Engineer: The binder, a nanobody, covers a mostly helical surface of a response regulatory domain-containing protein from Nitrospirota, where hydrophobic side chains lie among charged ones.

The target is: MAEKILVVDDELLILSVIEKALSKEGYKIIKARNMEEFIISLRQAPFNMLITDVYMDWNTADGIISEVKEVSPSIKVLCMSGSADKSKKYPFIEKPFKISDLRKKVRDILDELS

The starting nanobody, numbered sequentially along its chain, is: QVQLVESGGGLVQAGGSLRLSCAASGSGVSSLNRGWYRQAPGKQRDFLAVINPDGRAFYADSVKGRFTISRDNAKNTAYLQMNSLKVEDTAVYYCAASSGIAFLSGYWGQGTQVTVSS

Predicted starting complex, target first:
Amino acid sequence: MAEKILVVDDELLILSVIEKALSKEGYKIIKARNMEEFIISLRQAPFNMLITDVYMDWNTADGIISEVKEVSPSIKVLCMSGSADKSKKYPFIEKPFKISDLRKKVRDILDELS
Amino acid sequence: QVQLVESGGGLVQAGGSLRLSCAASGSGVSSLNRGWYRQAPGKQRDFLAVINPDGRAFYADSVKGRFTISRDNAKNTAYLQMNSLKVEDTAVYYCAASSGIAFLSGYWGQGTQVTVSS
């Protein structure tokens, strides 16, 4: 069964890169570029993983994670950061990132025992 | 416990305007997101607009430019100003309040009918 990953980022190019990179690894990718797409995407729960940008103008990573947990309580989380700002609560990957680093990070997180 | 009551629905001609109100009672309402959804018969409930506690508003593409959400925290009331109404806007309109923007564990009103005639 394909693992389902929700990816939230307001940059369309980043979403496209992540979708292409991870779809080639066999994941099912659900993208949300904005608030409306995020709301709609929750109808496709449950998810195995959430990949979210740290800051967006319509929500924060903490807010997004909190809502996704309502439909996927055991969700695995990867945060994306565009600078030295780092999440203390969740694994993160710094933008810009290499595709190989993204793939490895995603697999490592999904393989963690909860 | 939060209770929500919609008002302002009714019959309006296409091209017209209507203002819906959503009065809330209960503690902590000023810290909640307020939103509007609608549901036509046989369809899923559709997101229209949300306004967060600091006053920023976000809209579905289908209503952007025609609908405006606002809130008055002193009155615990949210509003939906609907302009340039179309027959396709005919639905039951629901207001909601939640700590989340998707209103998954939110409070909901009973709905108010809006009917747009040609």

How do they meet?

Analyst: Every structure and outcome here is computed, and none is measured in a laboratory. The binder's framework meets target E36, I39 and R43. CDR2 covers target M35 and loop residues D57 and W58, while CDR3 reaches target M35, F38, L42, W58, E67 and E70.

Engineer: What happens in a mutant with G28→D in CDR1, R56→K in CDR2, and F103→L and S105→T in CDR3?

Analyst: The set is predicted to be harmful, so the start remains the running best. Binder K56 loses arginine's hydrogen bond to the target D57 backbone, T105 touches target E70 without serine's hydrogen bond, and binder D61 loses its backbone bond to target E36. Positions 28 and 103 make little or no contact either way. The lost bonds may explain the result.

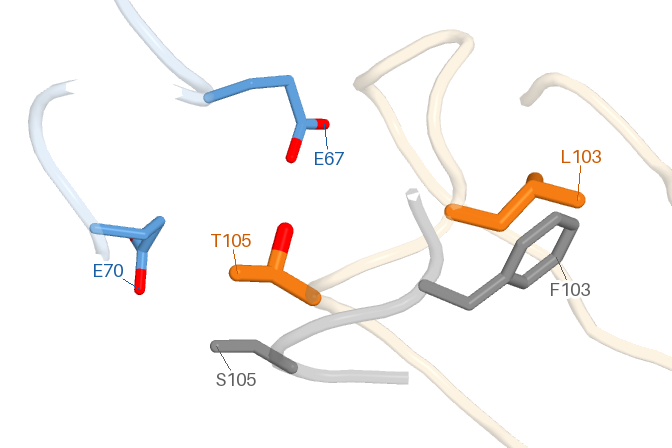
Binder edits S105→T and F103→L by target E67 and E70, with old side chains gray, new ones orange and target residues blue. Throughout, dashed lines are the polar contacts of just the one model drawn; the text counts only contacts that most of the models share.

Engineer: And G100→H with L104→I, both in CDR3?

Analyst: This pair is predicted to be helpful and becomes the running best. Where glycine only grazed target E67, histidine rests against target S66, E67 and E70, hydrogen-bonding to S66 and E70. Binder I104 keeps target L42 and trades E70 for V71, and binder A60 gains target E36. A polar ring plausibly suits these acidic neighbors, though neither edit is isolated.

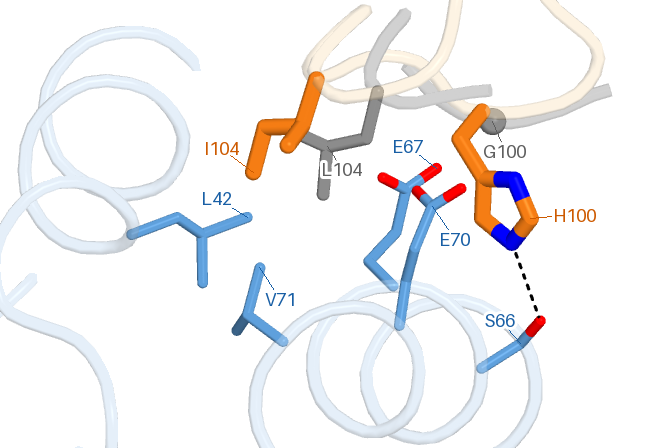
L104→I and G100→H with target L42, S66, E67, E70 and V71.

Engineer: What about R56→Y with A102→E?

Analyst: They are predicted to be very harmful, and no reliable binding pose emerges. Binder R56 was bonded to the target D57 backbone, and the A102 backbone to target E67. A glutamate so near that acid could be repelled, but the tyrosine may contribute too.

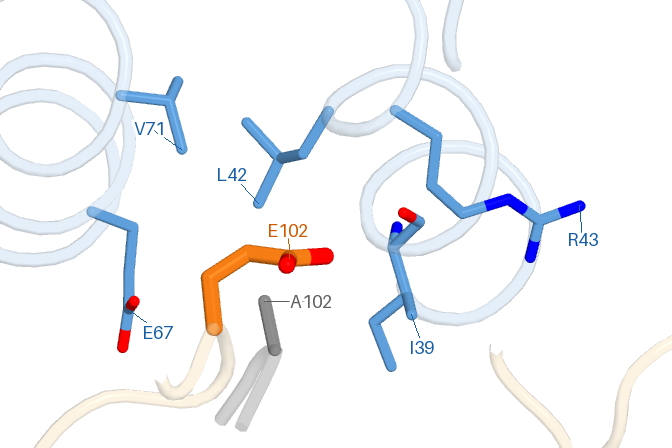
A102→E with target I39, L42, R43, E67 and V71.

Engineer: How does F58→S in CDR2 fare alone?

Analyst: It is predicted to be strongly harmful. The binder's phenylalanine lay against target M35 and W58, whereas serine reaches only M35. Binder A60 also loses target E36. I infer that a small polar side chain cannot replace the ring's hydrophobic cover.

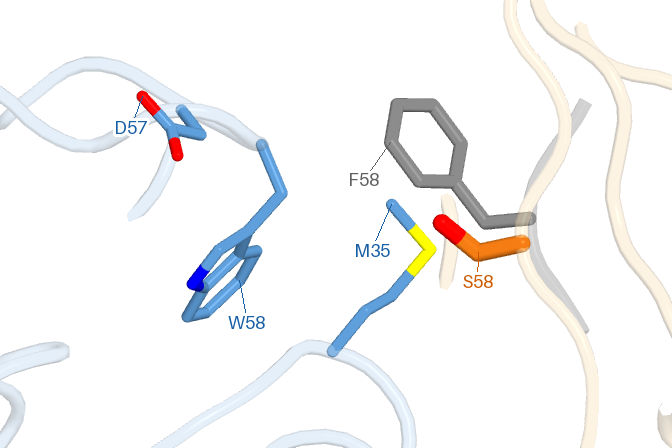
F58→S with target M35, D57 and W58.

Engineer: Suppose the mutant has A102→G and I104→Y.

Analyst: Those edits are predicted to be very harmful. Binder G102 loses the backbone bond to target E67, while Y104 touches target L42 and V71 as isoleucine did. Binder I101 trades target W58 for I39, and binder Q44 and V50 lose target R43 and M35, respectively. Glycine's flexibility or tyrosine's bulk may unsettle the fit.

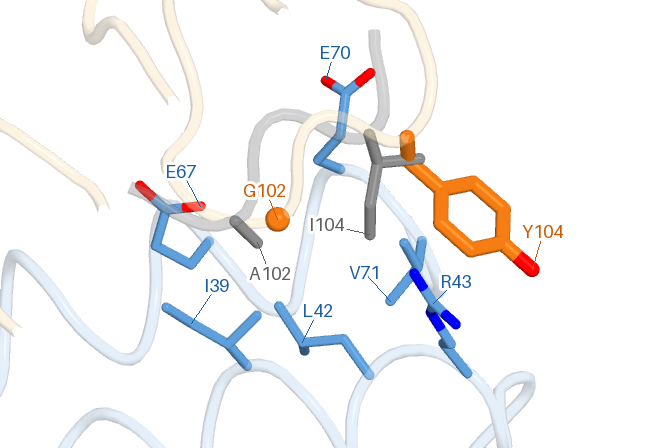
I104→Y and A102→G with target L42, E67, E70 and V71.

Engineer: What comes of F58→L with H100→N?

Analyst: The combination is predicted to be severely harmful, and the pose moves. Binder L58 keeps target M35 but swaps W58 for I39. Binder N100 touches target E70 and V71 without histidine's hydrogen bonds. CDR3 gains hydrophobic contacts, but binder Q44, V50 and R56 lose their holds on the target. Either ring may have helped set the orientation.

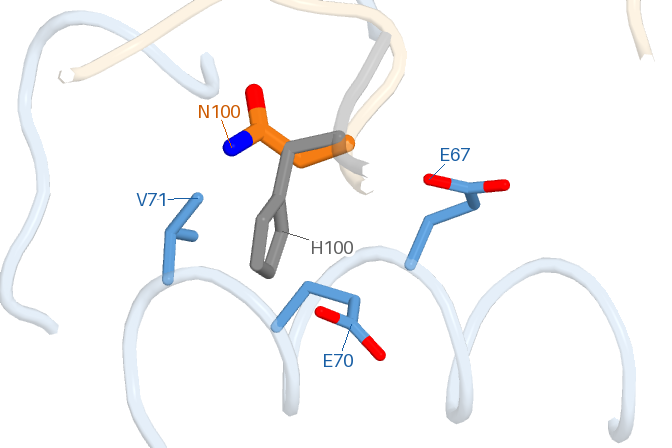
H100→N with target E67, E70 and V71, the old binder overlaid on the new pose.

Engineer: Consider R56→H, F58→Y, I101→F and I104→V.

Analyst: Together they are predicted to be helpful, and all four enter the running best. Binder H56 gives up the bond to target D57, while Y58 retains target M35 and W58. Binder F101 keeps target M35, F38 and its backbone bond to E67, exchanging W58 for N59. Binder V104 keeps target V71 and trades L42 for E70, and H100 switches a hydrogen bond from target S66 to E67. The larger ring at 101 may fill the hydrophobic patch better, but the credit cannot be divided.

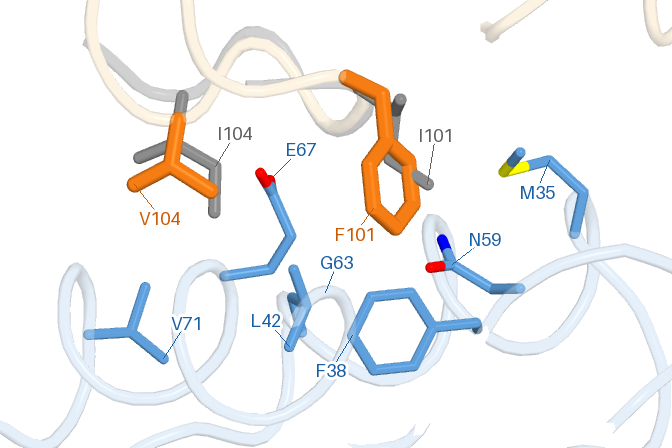
I101→F and I104→V with target M35, F38, L42, N59, E67 and V71.

Engineer: What of Y58→V, Y59→T, F101→P and A102→M?

Analyst: This mutant is predicted to be very harmful, with no dependable placement on the target. It removes both Y58 and F101, binder rings that cover target M35, whereas binder Y59 only brushed target E36. Proline also lacks a backbone NH, which could cost position 101 its bond to target E67.

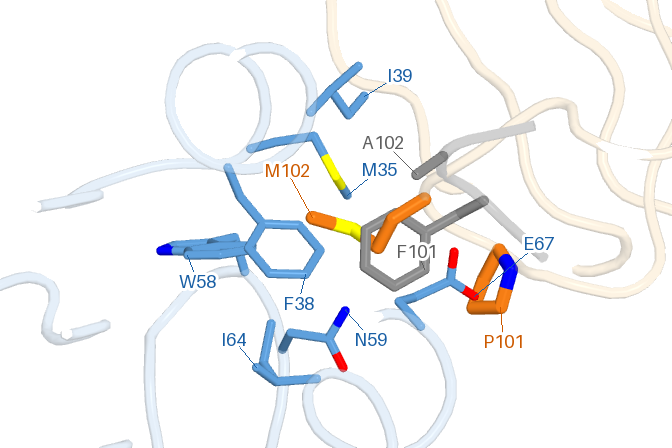
F101→P and A102→M with target M35, F38 and E67, the mutant overlaid on the earlier pose.

Engineer: And restoring the starting residues with H100→G and F101→I?

Analyst: That reversal is predicted to be harmful. Binder G100 loses the hydrogen bonds to target E67 and E70. Binder I101 keeps target M35, F38 and the backbone bond to E67, but loses N59. Binder A102 gains target I39 and F103 gains a backbone bond to target E67, apparently too little to replace the two rings.

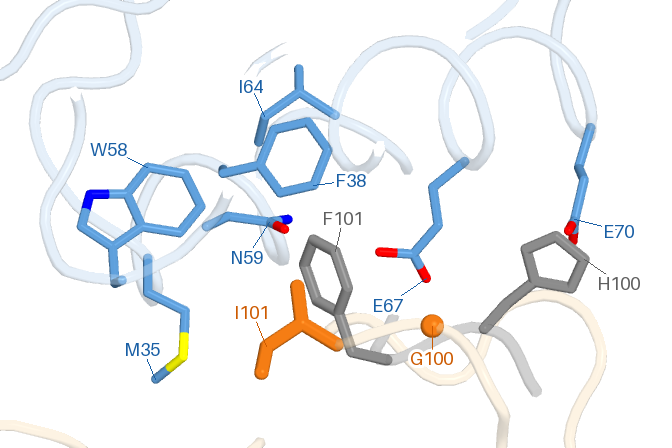
F101→I and H100→G with target M35, F38, N59, E67 and E70.

Engineer: What does Y59→E in CDR2 do by itself?

Analyst: It too is predicted to be harmful. The binder's tyrosine only skimmed target E36, and glutamate makes no lasting contact, so contacts explain little. Added negative charge may be unwelcome where binder D61 already sits close to that target acid.

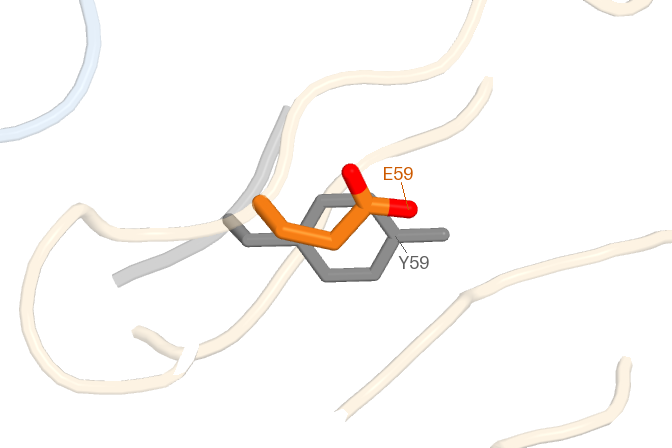
The binder edit Y59→E, with no target residue near enough to draw.

Engineer: Take F101→H, A102→R, V104→D and S105→P.

Analyst: This CDR3 rewrite is predicted to be highly harmful and yields no trustworthy pose. Histidine is more polar than the ring that met target M35 and F38, and arginine is far bulkier than alanine. Aspartate brings negative charge toward target E70, and proline removes the hydroxyl available to bond with it. Any of these could matter.

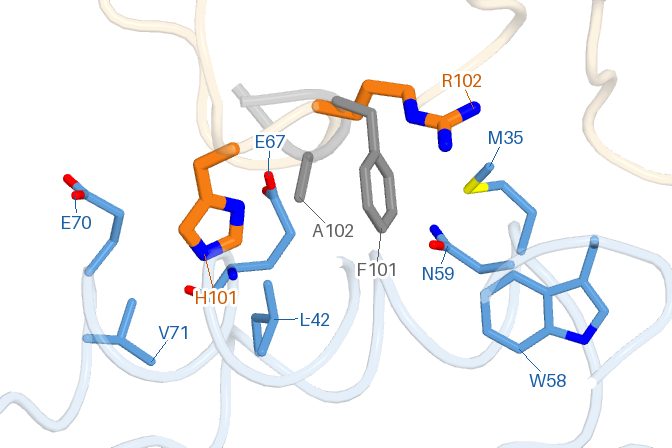
F101→H and A102→R with target M35, L42 and E67, the mutant overlaid on the earlier pose.

Engineer: How about N52→F in CDR2?

Analyst: This single edit is predicted to be helpful and joins the running best. Asparagine had no persistent target contact, while phenylalanine settles against target M35. Methionine's flexible, sulfur-containing side chain pairs well with aromatic rings, so the extra nonpolar cover probably explains the gain.

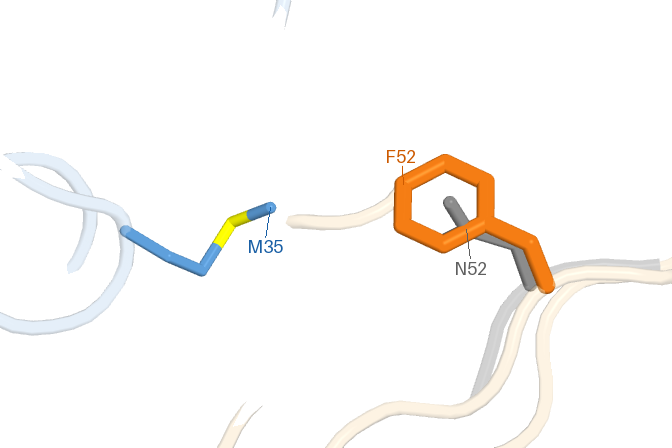
N52→F with target M35.

Engineer: What follows from Y58→F with H100→G?

Analyst: The pair is predicted to be very harmful. Binder F58 touches target M35 and W58 just as tyrosine did. Glycine loses histidine's hydrogen bond to target E67 and its contact with E70, and binder A102 loses its backbone bond to E67, although F101 gains target W58. The losses point toward position 100, without ruling out a role for tyrosine's hydroxyl.

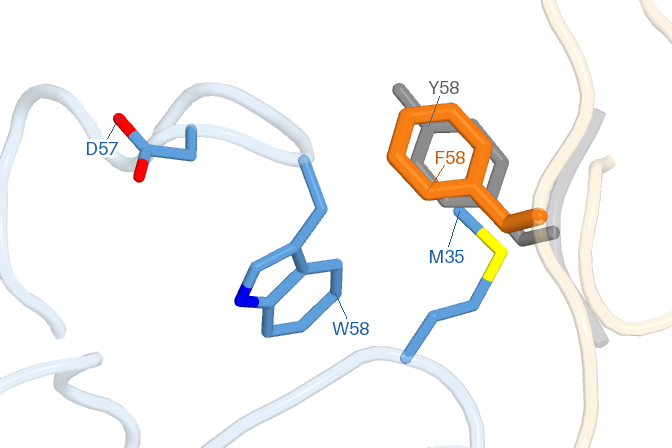
Y58→F with target M35, D57 and W58.

Engineer: And Y58→H, Y59→F, F101→I and S105→R?

Analyst: These are predicted to be strongly harmful. Binder H58 keeps target M35 and W58, F59 loses a faint touch on target E36, and I101 exchanges target N59 and G63 for W58. Binder R105 replaces a hydrogen bond to target E70 with a salt bridge, but V104 loses E70, A60 loses target E36, and H100 bonds to target S66 instead of E67. A salt bridge seemingly cannot offset the other changes.

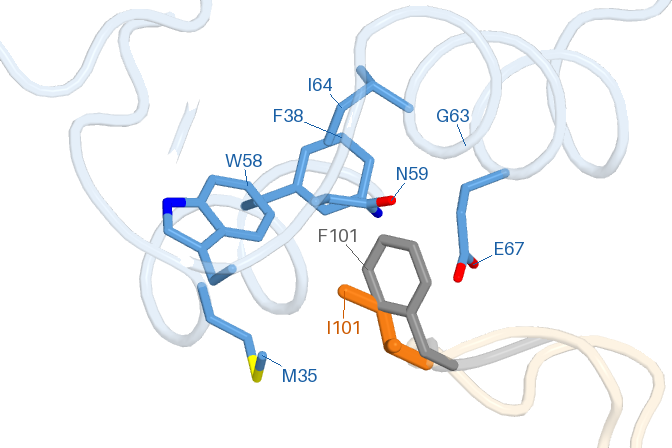
F101→I with target M35, F38, W58, N59, G63 and E67.

Engineer: What if F52→Y is the only edit?

Analyst: The added hydroxyl is predicted to be harmful. Phenylalanine sat against target M35, but tyrosine only grazes M35 and N59, and binder F101 gains target W58. Since asparagine also did less well here, this position appears to prefer a wholly nonpolar side chain.

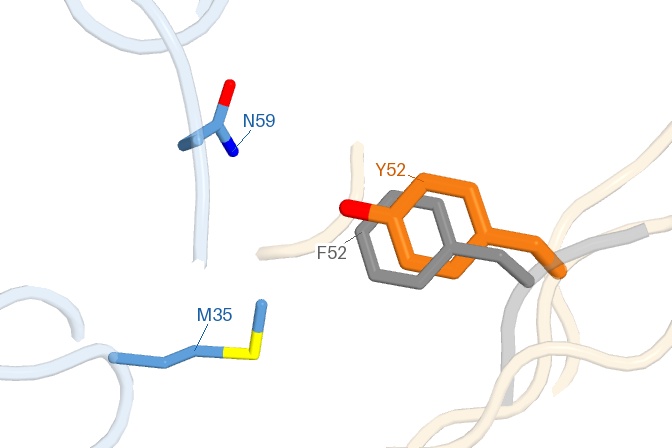
F52→Y with target M35 and N59.

Engineer: How does a mutant with Y58→G, H100→Y, V104→T and S105→L do?

Analyst: It is predicted to be severely harmful, and its pose cannot be assigned with confidence. Glycine removes the ring against target M35 and W58, tyrosine replaces the histidine bonded to target E67, and threonine adds polarity beside target V71. Leucine's side chain cannot hydrogen-bond to target E70. Their separate costs are unknown.

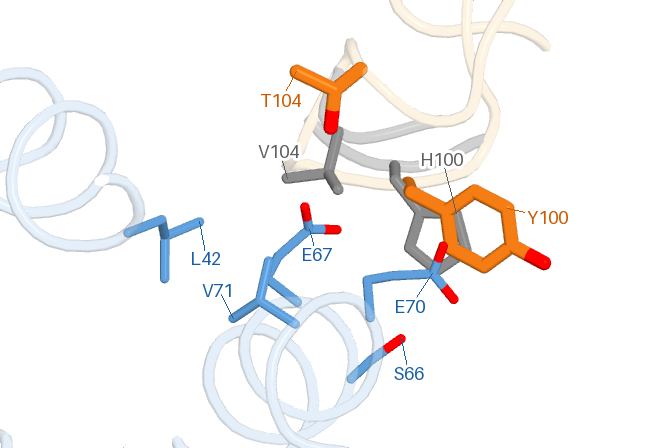
H100→Y and V104→T with target L42, S66, E67, E70 and V71, the mutant overlaid on the earlier pose.

Engineer: What about F101→T with A102→M?

Analyst: The two are predicted to be very harmful, leaving no credible pose. Binder F101 spanned target M35, F38, N59, G63 and E67, and the backbones of both residues bonded to E67. Threonine may be too small to fill that space, or methionine may crowd the loop.

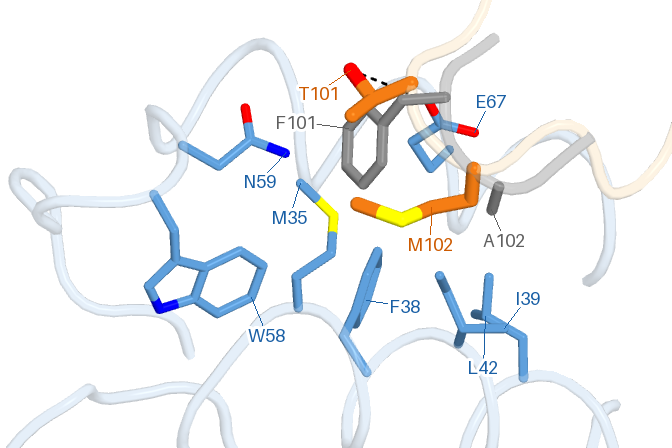
F101→T and A102→M with target M35, F38, N59 and E67.

Engineer: Which design is best overall?

Analyst: It carries N52→F, R56→H, F58→Y, G100→H, I101→F and L104→V. It is predicted to be far better than the start, with a confidently modelled interface.

Its sequence is: QVQLVESGGGLVQAGGSLRLSCAASGSGVSSLNRGWYRQAPGKQRDFLAVIFPDGHAYYADSVKGRFTISRDNAKNTAYLQMNSLKVEDTAVYYCAASSHFAFVSGYWGQGTQVTVSS

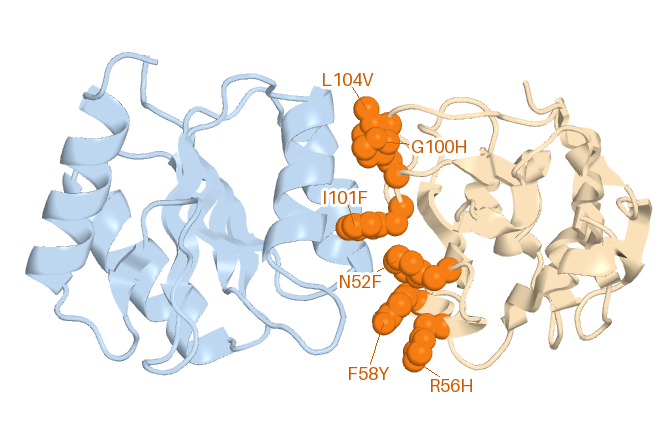
The final complex, with the target pale blue, the binder pale orange and side chains that differ from the start as orange spheres.

Engineer: So what does this target want from a binder?

Analyst: The predictions favor aromatic cover around target M35: phenylalanine at binder 52, tyrosine or phenylalanine at 58 to reach target W58, and phenylalanine at 101 to reach target F38. Single edits support the rings at 52 and 58, while the evidence for 101 comes from combinations.

Along the acidic helix, they favor binder H100 and the backbones of 101 and 102 bonding to target E67, a compact hydrophobic residue at 104 against target V71, and S105 bonding to target E70. Alanine suits 102, where every replacement came in a much poorer mutant, though never alone. In the framework, binder Q44, R45 and D46 hold target R43, and F47 covers target E36 and I39.

The predictions argue against serine at binder 58, polar groups at 52 and glutamate at 59. Less certainly, they warn against removing the rings at 100 and 101 or placing acids beside the target's glutamates.